# Exploring an antibody interface with zebrafish Maturin

Our target was Maturin from Danio rerio: MEFKELVDAAEKWCTGNPFDLIFAEDVDERRLDFYAEPGISFYVLCPDNLTGGTDNFHVWSESEDCLPFLQLAQDYISSCGKKTLLEVLDKVFRSFRPLLGLPDIDDDTFDQYHADVEEEPEPDHQQMGVSQQ

We started from this antibody Fv, with each chain numbered sequentially: VH: EVQLVQSGAEVKKPGESLKISCKGSGYSFTRVFIGWVRQMPGKGLEWMGIIFMANSQTRYSPSFQGQVTISADKSITTAYLQWSSLKASDTAMYYCARVQYPGNDFIADLWGQGTLVTVSS VL: DIVMTQTPLSSPVTLGQPASISCRSSQSLQSVFGTNFLSWLQQRPGQPPRLLIYEASKRYSGVPDRFSGSGAGTDFTLKISRVEAEDVGVYYCMQDFKFLRTFGGGTKVEIK

Structure prediction before any mutation:
């Protein structure tokens, strides 16, 4: 999958996300950076060959407080089967929902929300309108 | 040396445009936000807005929304603050600040030297 | 906006004596991580602001140990254990909880 397609998917996902979120791509590193208030940050490395190679998404954070909350996404990445960026992002933000004041949801409910990886998440708070100024 | 260097002082008339700059130098600017801060003469600090250098995504404090434009050129690690039509009330010192994560704090750890903007008839 | 209220407005201090500055926020700055997103800045006369304290109590690199921060939630304190001549200036608390920061009104520390 071309990096531009991954960037477009991330942008669509962020549009459906009600958090006050900053997202940016780094084309040279094939890296997607995500920042949310308060003090939430992580990044996703997107390998060149997601369909036929041994490479996979890598999710990490330079924030030590954020690292434990990446475990669900890291487990998904390590599991068998097809990996998608949208599911990586959903796993990360499922872990951060309590920090953002959103109700926690169980695995079965979460899986139903994201059975089609193109569907928007169903958070409790209002989606932000247009992007930041 | 890691530093933010701002453009020099400006003396302008009301109605003129102005673009001031904040250039970063040193390493580790790839994941950097730049904030702009106003200090009116004899007054405290006011956060104007913030920009992510990687993609120019910006946020403005409500009182500055529509009053200024914050922009960036990541290829030269430079952020800009811009007015299309200056007012006398824009007379102030303007600082830029680097925001990045050491630890869990989204902290403003490096500050430019300031740019004095004077707007008078 | 998160409103930051800072007291006192002015703190004249005898050289070598302590100073204490209070800052209150209109909402908690403490995350579920337990981190308090509060910074203290120093602005010496004619100089840009300088970071002193972050996360309420952590001294930034190069900041003397006579500066200490404490507090949690909505109530924070900056202390200078022994004021020196170089400590003259205005001190600001600033919340780092939001991308868009807000500052306290400032406290002028001066030698009497």
């Amino acid at each position: 999958m071309e990096f531009k397609e991954l960037v477009d998917a991330a942008e669509k996902w962020c549009t459906g996300n009600p958090f006050d979120l900053i997202f940016a791509e780094d084309v040279d590193e094939r890296r997607l950076d995500f920042y949310a208030e308060p003090g939430i940050s992580f990044y996703v490395l997107c390998p060149d060959n997601l369909t036929g190679g041994t490479d996979n998404f890598h999710v990490w954070s330079e924030s030590e407080d954020c690292l434990p909350f990446l475990q669900l996404a890291q487990d998904y990445i390590s599991s068998c089967g097809k990996k998608t960026l949208l599911e990586v992002l959903d796993k990360v933000f499922r872990s951060f929902r309590p920090l953002l004041g959103l109700p926690d949801i169980d695995d079965d409910t979460f899986d139903q929300y994201h059975a089609d990886v193109e569907e928007e998440p169903e958070p409790d708070h209002q989606q932000m309108g247009v992007s930041q100024q | 040396e890691v530093q933010l260097v701002q453009s020099g002082a400006e003396v302008k008339k009301p109605g003129e445009s102005l673009k001031i700059s904040c250039k970063g130098s040193g390493y580790s600017f790839t994941r950097v936000f730049i904030g702009w801060v106003r200090q009116m003469p004899g007054k405290g600090l006011e956060w104007m807005g913030i920009i992510f250098m990687a993609n120019s995504q910006t946020r403005y404090s409500p009182s500055f929304q529509g009053q200024v434009t914050i922009s960036a050129d990541k290829s030269i690690t430079t952020a800009y603050l811009q007015w299309s039509s200056l007012k006398a009330s824009d007379t102030a010192m303007y600082y830029c600040a680097r925001v990045q994560y050491p630890g869990n704090d989204f902290i403003a750890d490096l500050w430019g030297q300031g740019t004095l903007v004077t707007v008078s008839s | 906006d998160i409103v930051m209220t800072q007291t006192p407005l002015s703190s004249p201090v005898t050289l070598g004596q302590p100073a204490s500055i209070s800052c209150r926020s209109s909402q908690s700055l403490q995350s579920v991580f337990g981190t308090n997103f509060l910074s203290w800045l120093q602005q010496r006369p004619g100089q840009p602001p300088r970071l002193l304290i972050y996360e309420a109590s952590k001294r930034y690199s190069g900041v003397p140990d006579r500066f200490s921060g404490s507090g949690a939630g909505t109530d924070f304190t900056l202390k200078i254990s022994r004021v020196e001549a170089e400590d003259v200036g205005v001190y600001y608390c600033m919340q780092d909880f939001k991308f868009l920061r807000t500052f306290g009104g400032g406290t002028k520390v001066e030698i009497k």

Every structure and every shift in binding described here was computed, not measured.

## Design 1: heavy-chain F52V and light-chain S31W

Carrying heavy-chain F52V and light-chain S31W, the antibody was predicted to bind better than the starting design, our first reference. In CDR-H2, Phe52 had rested against Maturin's Ile22, Ala24 and Tyr35, whereas the smaller valine only grazed the strand from Ile22 to Ala24. Nearby, heavy-chain Ala54 reached the target's Ala24, and heavy-chain Asn55 gained a hydrogen bond to its Glu25.

In CDR-L1, Ser31 had just brushed Maturin's Pro38, while tryptophan spread across Pro38, Gly39, Ile40 and Asp65, although hydrogen bonds to Asp65 were lost elsewhere. This comparison could not divide the credit, and both changes went into the new reference.

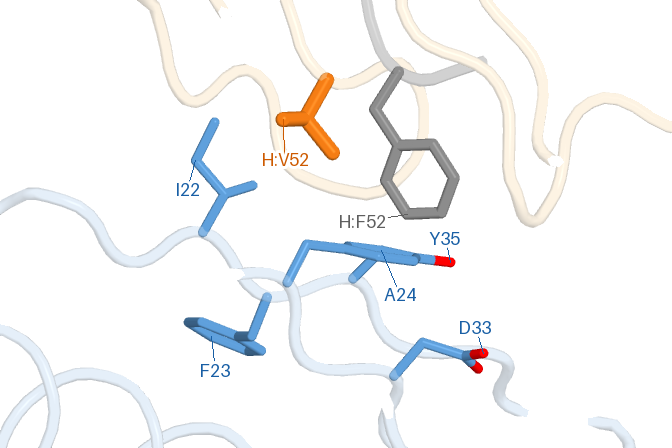
Heavy-chain F52V, with the old side chain in gray, the new one in orange, and Maturin's Ile22, Phe23, Ala24, Asp33 and Tyr35 in blue. In every panel, a dashed line is a polar contact in that particular model; the text counts only contacts that most of the models share.

## Design 2: light-chain D96S

Per the model, light-chain D96S probably boosted affinity for the target. Asp96, in CDR-L3, had made no lasting contact with Maturin, and serine only skimmed its Pro38, so direct contacts explained little. One possibility is that it helped to shed a negative charge near an acidic target. Ser96 joined the reference.

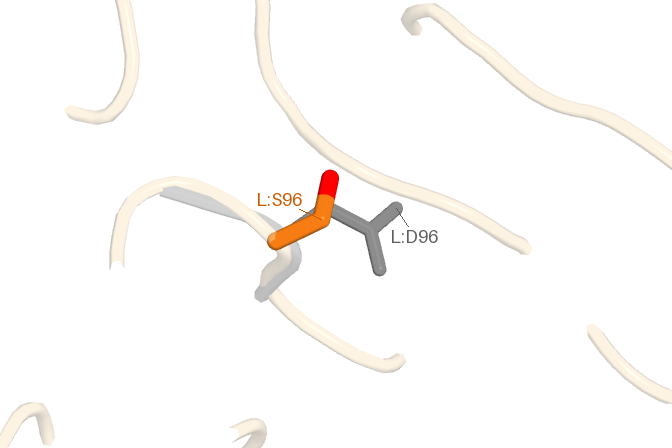
Light-chain D96S, with no Maturin residue close enough to be drawn.

## Design 3: heavy-chain Q57D and light-chain W31S

With heavy-chain Q57D and light-chain W31S, predicted engagement of the target waned. Gln57, in CDR-H2, had lain against Maturin's Phe23 and hydrogen-bonded to its backbone. Aspartate did neither, and neighboring heavy-chain Arg59 lost its bond to the backbone of the target's Leu21. Meanwhile, the light-chain serine gave up the tryptophan's broad footprint. Either change could have been responsible, and we kept the reference.

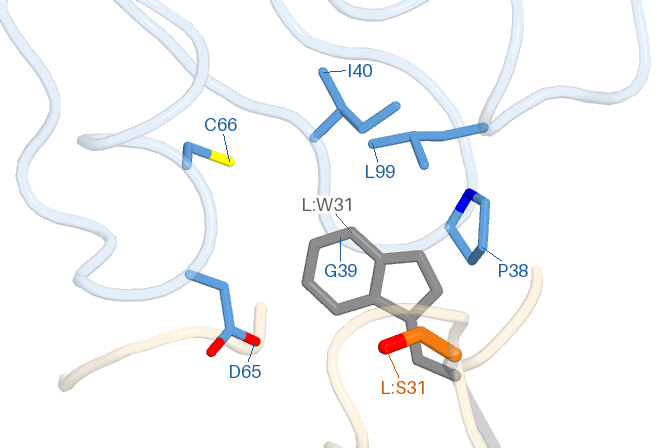
Light-chain W31S, shown with Maturin's Pro38, Gly39, Ile40 and Asp65.

## Design 4: light-chain F37L

Under light-chain F37L, computed affinity hardly moved. The phenylalanine in CDR-L1 had covered Maturin's Pro38 and Gly39, and leucine retained only Pro38. A smaller hydrophobic group against the proline ring was apparently enough. The reference kept Phe37.

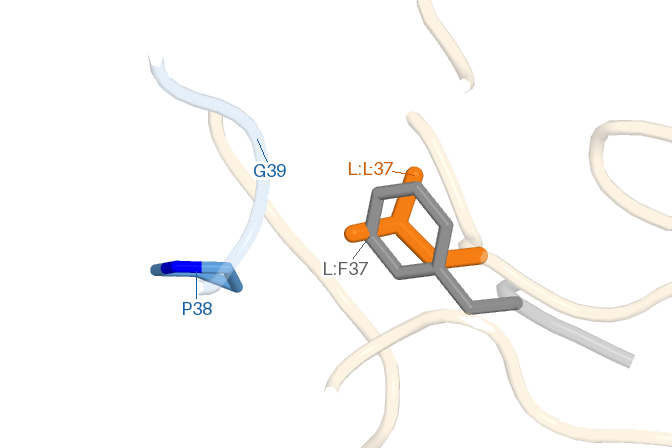
Light-chain F37L beside Maturin's Pro38 and Gly39.

## Design 5: light-chain W31S

Relative to the reference, light-chain W31S alone was predicted to bind about the same. Serine again kept only a glancing contact with Maturin's Pro38, but heavy-chain Tyr101 picked up the target's Gly39 and Ile40, perhaps compensating.

Now think back to the paired changes. Since the tryptophan was dispensable here, Q57D became the likelier cause of the loss in design 3. F52V likewise looked the likelier source of the gain in design 1, though it was never tried alone and the background had since changed. Trp31 stayed in the reference.

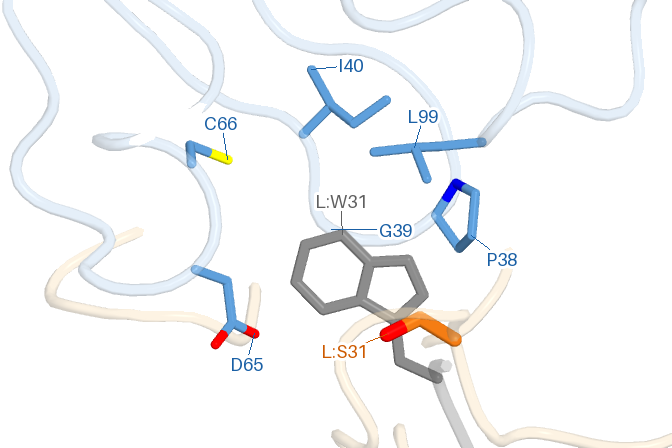
Light-chain W31S near Maturin's Pro38, Gly39, Ile40, Asp65, Cys66 and Leu99.

## Design 6: light-chain K98R

Carrying light-chain K98R, the antibody was essentially unchanged from the reference in predicted binding. Lysine in CDR-L3 had leaned on Maturin's Glu37 and formed a salt bridge with it, and arginine did the same. Either long, positive side chain seemed to suit that carboxylate. We retained Lys98.

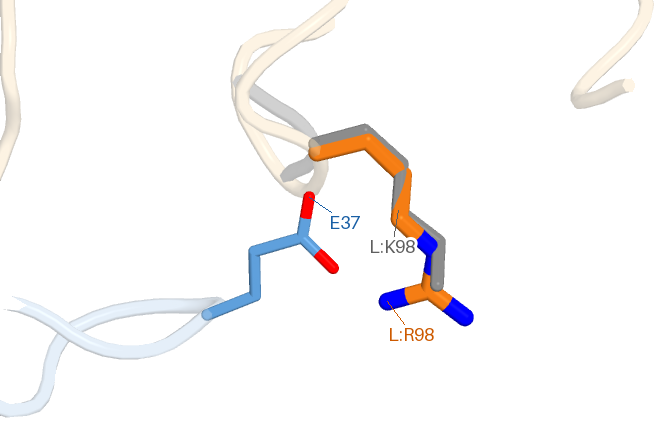
Light-chain K98R beside Maturin's Glu37.

## Design 7: heavy-chain Q57I

According to the model, heavy-chain Q57I probably did not alter affinity. Isoleucine stayed against Maturin's Phe23 but could not reproduce the glutamine's hydrogen bond to the backbone. So that bond appeared dispensable. Aspartate may instead have suffered from losing the Phe23 contact altogether, or from bringing negative charge toward an acidic surface. Gln57 remained in place.

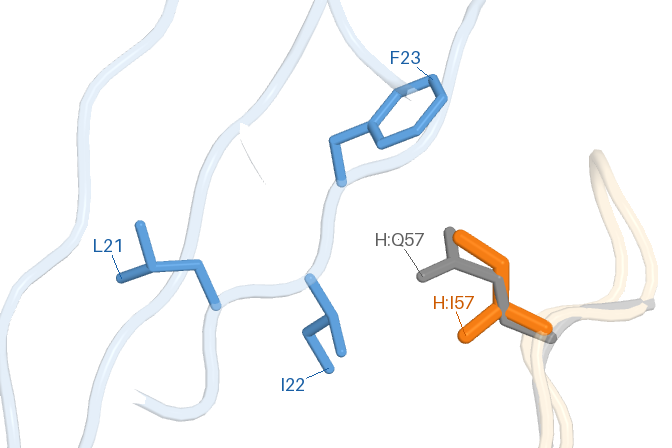
Heavy-chain Q57I alongside Maturin's Leu21, Ile22 and Phe23.

## Design 8: heavy-chain F106I

Modelled engagement of the target by the heavy-chain F106I variant weakened. Phe106, in CDR-H3, had sat against Maturin's Tyr35, and so did isoleucine, so the contact itself did not explain the loss. Elsewhere, heavy-chain Arg59 slipped off the target's Ile22 and light-chain Trp31 off its Ile40, but design 7 had tolerated those same losses. We left this change behind.

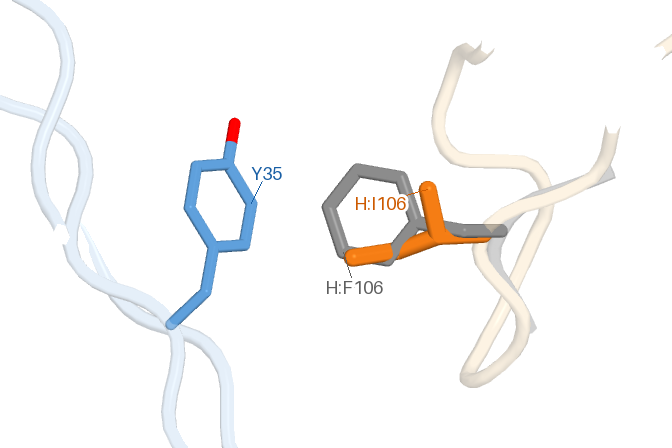
Heavy-chain F106I next to Maturin's Tyr35.

## Design 9: heavy-chain F106Y

Under heavy-chain F106Y, predicted affinity held roughly steady. Tyrosine preserved the ring's contact with Maturin's Tyr35 and added hydrogen bonds to Ser41 and the backbone of Ile40. Remember that polar groups must give up water to bond with each other, and that cost may have cancelled the benefit. The reference kept Phe106.

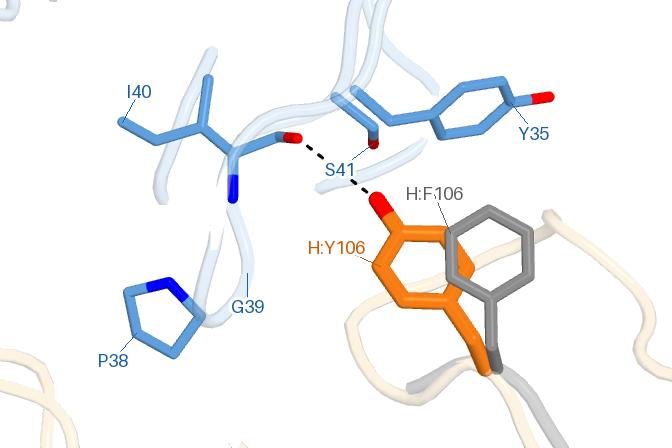
Heavy-chain F106Y with Maturin's Tyr35, Pro38, Gly39, Ile40 and Ser41.

## Design 10: heavy-chain F106L

Compared with the reference, heavy-chain F106L was expected to bind about equally well. Leucine, like phenylalanine, lay against Maturin's Tyr35, so an aromatic ring seemed unnecessary. Of the residues tried here, only isoleucine branches at the beta carbon, right beside the backbone, and that shape may have fitted the loop poorly. Phe106 again stayed.

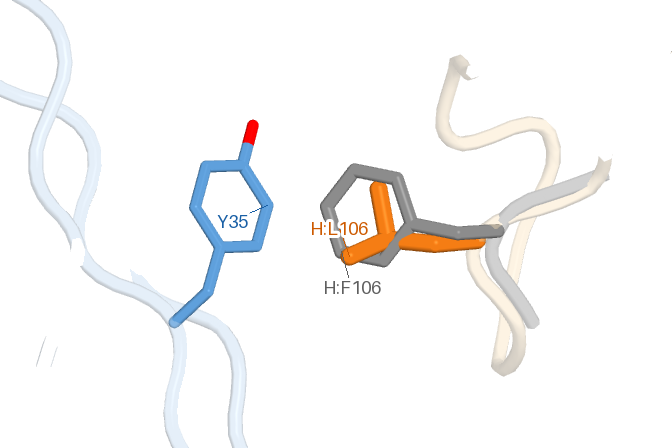
Heavy-chain F106L next to Maturin's Tyr35.

## Design 11: light-chain W31S and V32T

Carrying light-chain W31S and V32T, the antibody roughly matched the reference in computed binding. Serine once more surrendered most of the tryptophan's contacts, while heavy-chain Tyr101 reached Maturin's Gly39. At the next position in CDR-L1, valine and threonine both scarcely reached the target's Leu99, which may be why a hydroxyl there mattered little. Neither change was carried forward.

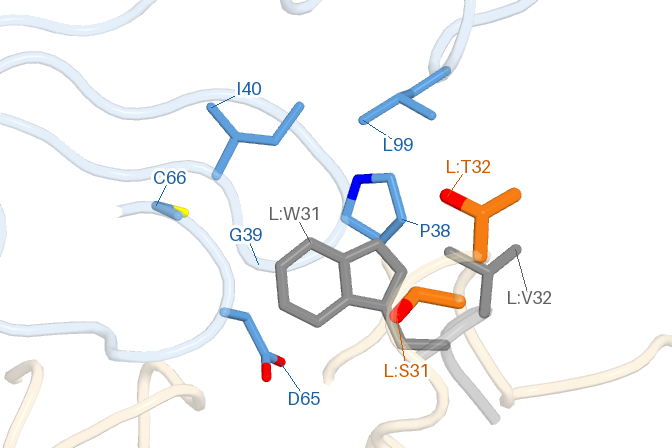
Light-chain W31S and V32T with Maturin's Pro38, Gly39, Ile40, Asp65, Cys66 and Leu99.

## Design 12: light-chain F99N

Per the model, light-chain F99N probably lowered affinity for the target. Phe99, in CDR-L3, had nestled among Maturin's Asp20, Ile22, Tyr35, Ala36 and Glu37. Asparagine kept the hydrogen bond from its own backbone to Glu37 and added one to Asp20, but it lost Ile22, Tyr35 and Ala36. The likely lesson is that a small polar group could not replace a ring over that largely nonpolar patch. We held on to Phe99.

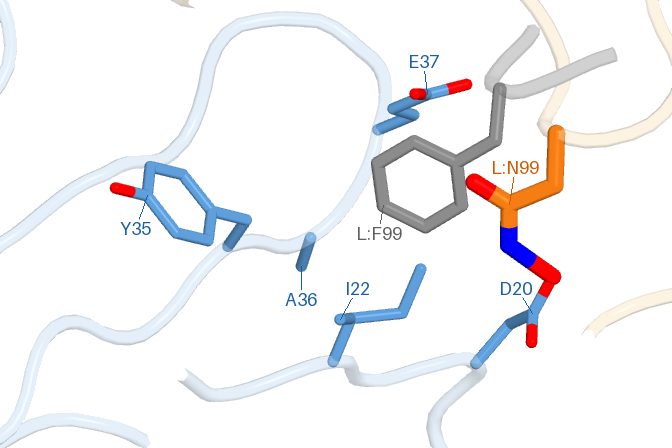
Light-chain F99N among Maturin's Asp20, Ile22, Tyr35, Ala36 and Glu37.

## Design 13: heavy-chain Y101K

Predicted engagement of the target by the heavy-chain Y101K variant intensified slightly. Tyr101, in CDR-H3, had touched Maturin's Ser41 and hydrogen-bonded to it. Lysine preserved both interactions and also reached Tyr35. Elsewhere, heavy-chain Arg31 regained a salt bridge to the target's Asp33, and heavy-chain Asn104 bonded to its Asp65. A flexible, positive side chain plausibly suited this acidic neighborhood, and Lys101 entered the reference.

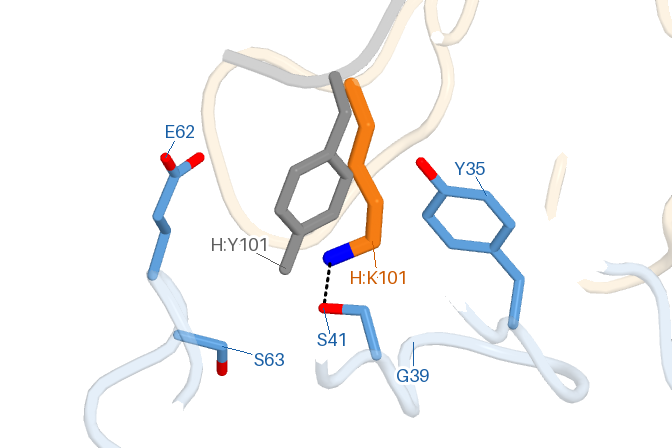
Heavy-chain Y101K with Maturin's Tyr35, Gly39, Ser41, Glu62 and Ser63.

## Design 14: light-chain S96W

Under light-chain S96W, computed affinity moved downward. Serine had lightly brushed Maturin's Pro38, while tryptophan, for all its size, found no stable contact with the target. Across in the heavy chain, Lys101 gained a salt bridge to Maturin's Asp33 but came close to the target's like-charged Arg31. The heavy chain's own Arg31 lost its bridge to that same aspartate. The added bulk may have disturbed neighboring loops, and we kept Ser96.

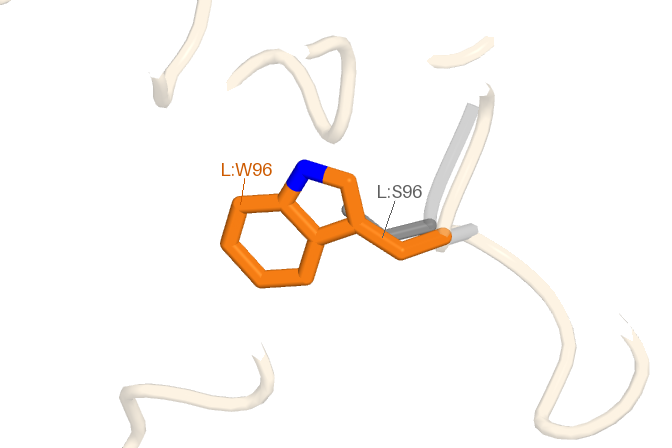
Light-chain S96W, with no Maturin residue near enough to appear.

## Design 15: light-chain F99H

Relative to the reference, light-chain F99H was predicted to bind about the same. Histidine kept the phenylalanine's contacts, including Maturin's Ile22, Tyr35 and Ala36, and added a hydrogen bond to the backbone of Asp20. Set beside asparagine, it suggested that a flat ring covering the patch mattered more than strict hydrophobicity. The reference retained Phe99.

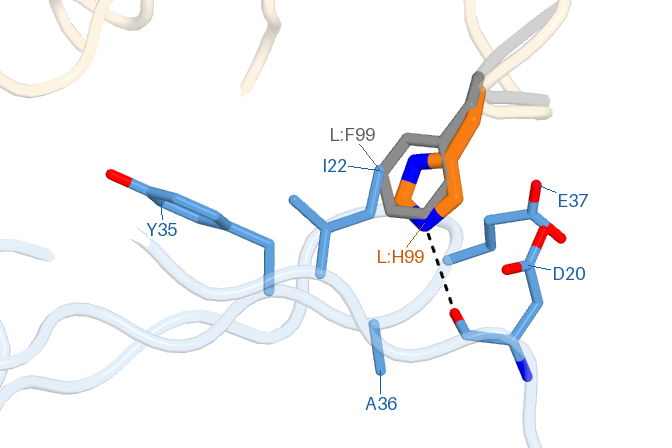
Light-chain F99H among Maturin's Asp20, Ile22, Tyr35, Ala36 and Glu37.

## What Maturin asked of a binder

The best overall was design 13, which combined heavy-chain F52V and Y101K with light-chain S31W and D96S. It was predicted to bind far better than the start, with a confidently modelled interface.

Its sequence was: VH: EVQLVQSGAEVKKPGESLKISCKGSGYSFTRVFIGWVRQMPGKGLEWMGIIVMANSQTRYSPSFQGQVTISADKSITTAYLQWSSLKASDTAMYYCARVQKPGNDFIADLWGQGTLVTVSS VL: DIVMTQTPLSSPVTLGQPASISCRSSQSLQWVFGTNFLSWLQQRPGQPPRLLIYEASKRYSGVPDRFSGSGAGTDFTLKISRVEAEDVGVYYCMQSFKFLRTFGGGTKVEIK

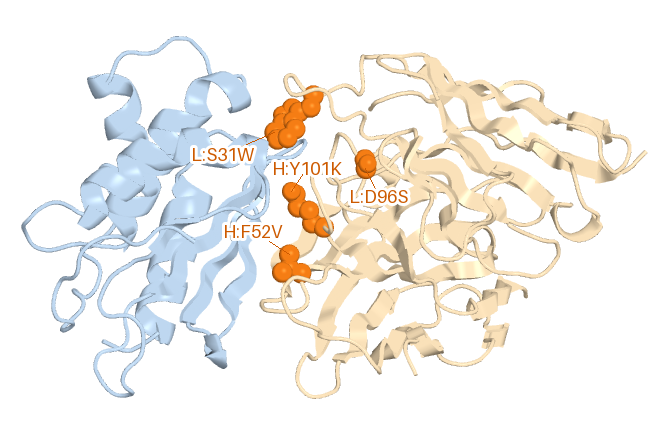
The whole final complex, with Maturin in pale blue, the antibody in pale orange, and side chains that differ from the start as orange spheres.

So what should you take home? The predictions favored positive side chains facing Maturin's acids. Heavy-chain Arg31 paired with the target's Asp26, Glu29 and Asp33, heavy-chain Arg59 with its Asp20, and lysine or arginine at light-chain 98 with its Glu37. Rings covered the nonpolar patches, with heavy-chain Phe33 on Maturin's Ile22 and Tyr35, and light-chain Phe33 on its Phe69 and Leu99. Of these positions, only light-chain 98 was varied, so the other roles rested on modelled contacts alone.

In the heavy chain, the predictions favored phenylalanine, tyrosine or leucine at 106, glutamine or isoleucine at 57, lysine by a small margin at 101, and probably valine at 52. In the light chain, they favored a ring at 99, a hydrophobic side chain at 37 and small, neutral serine at 96, while tryptophan at 31 appeared optional. They argued against aspartate or tryptophan at light-chain 96, asparagine at light-chain 99, isoleucine at heavy-chain 106 and, by inference, aspartate at heavy-chain 57.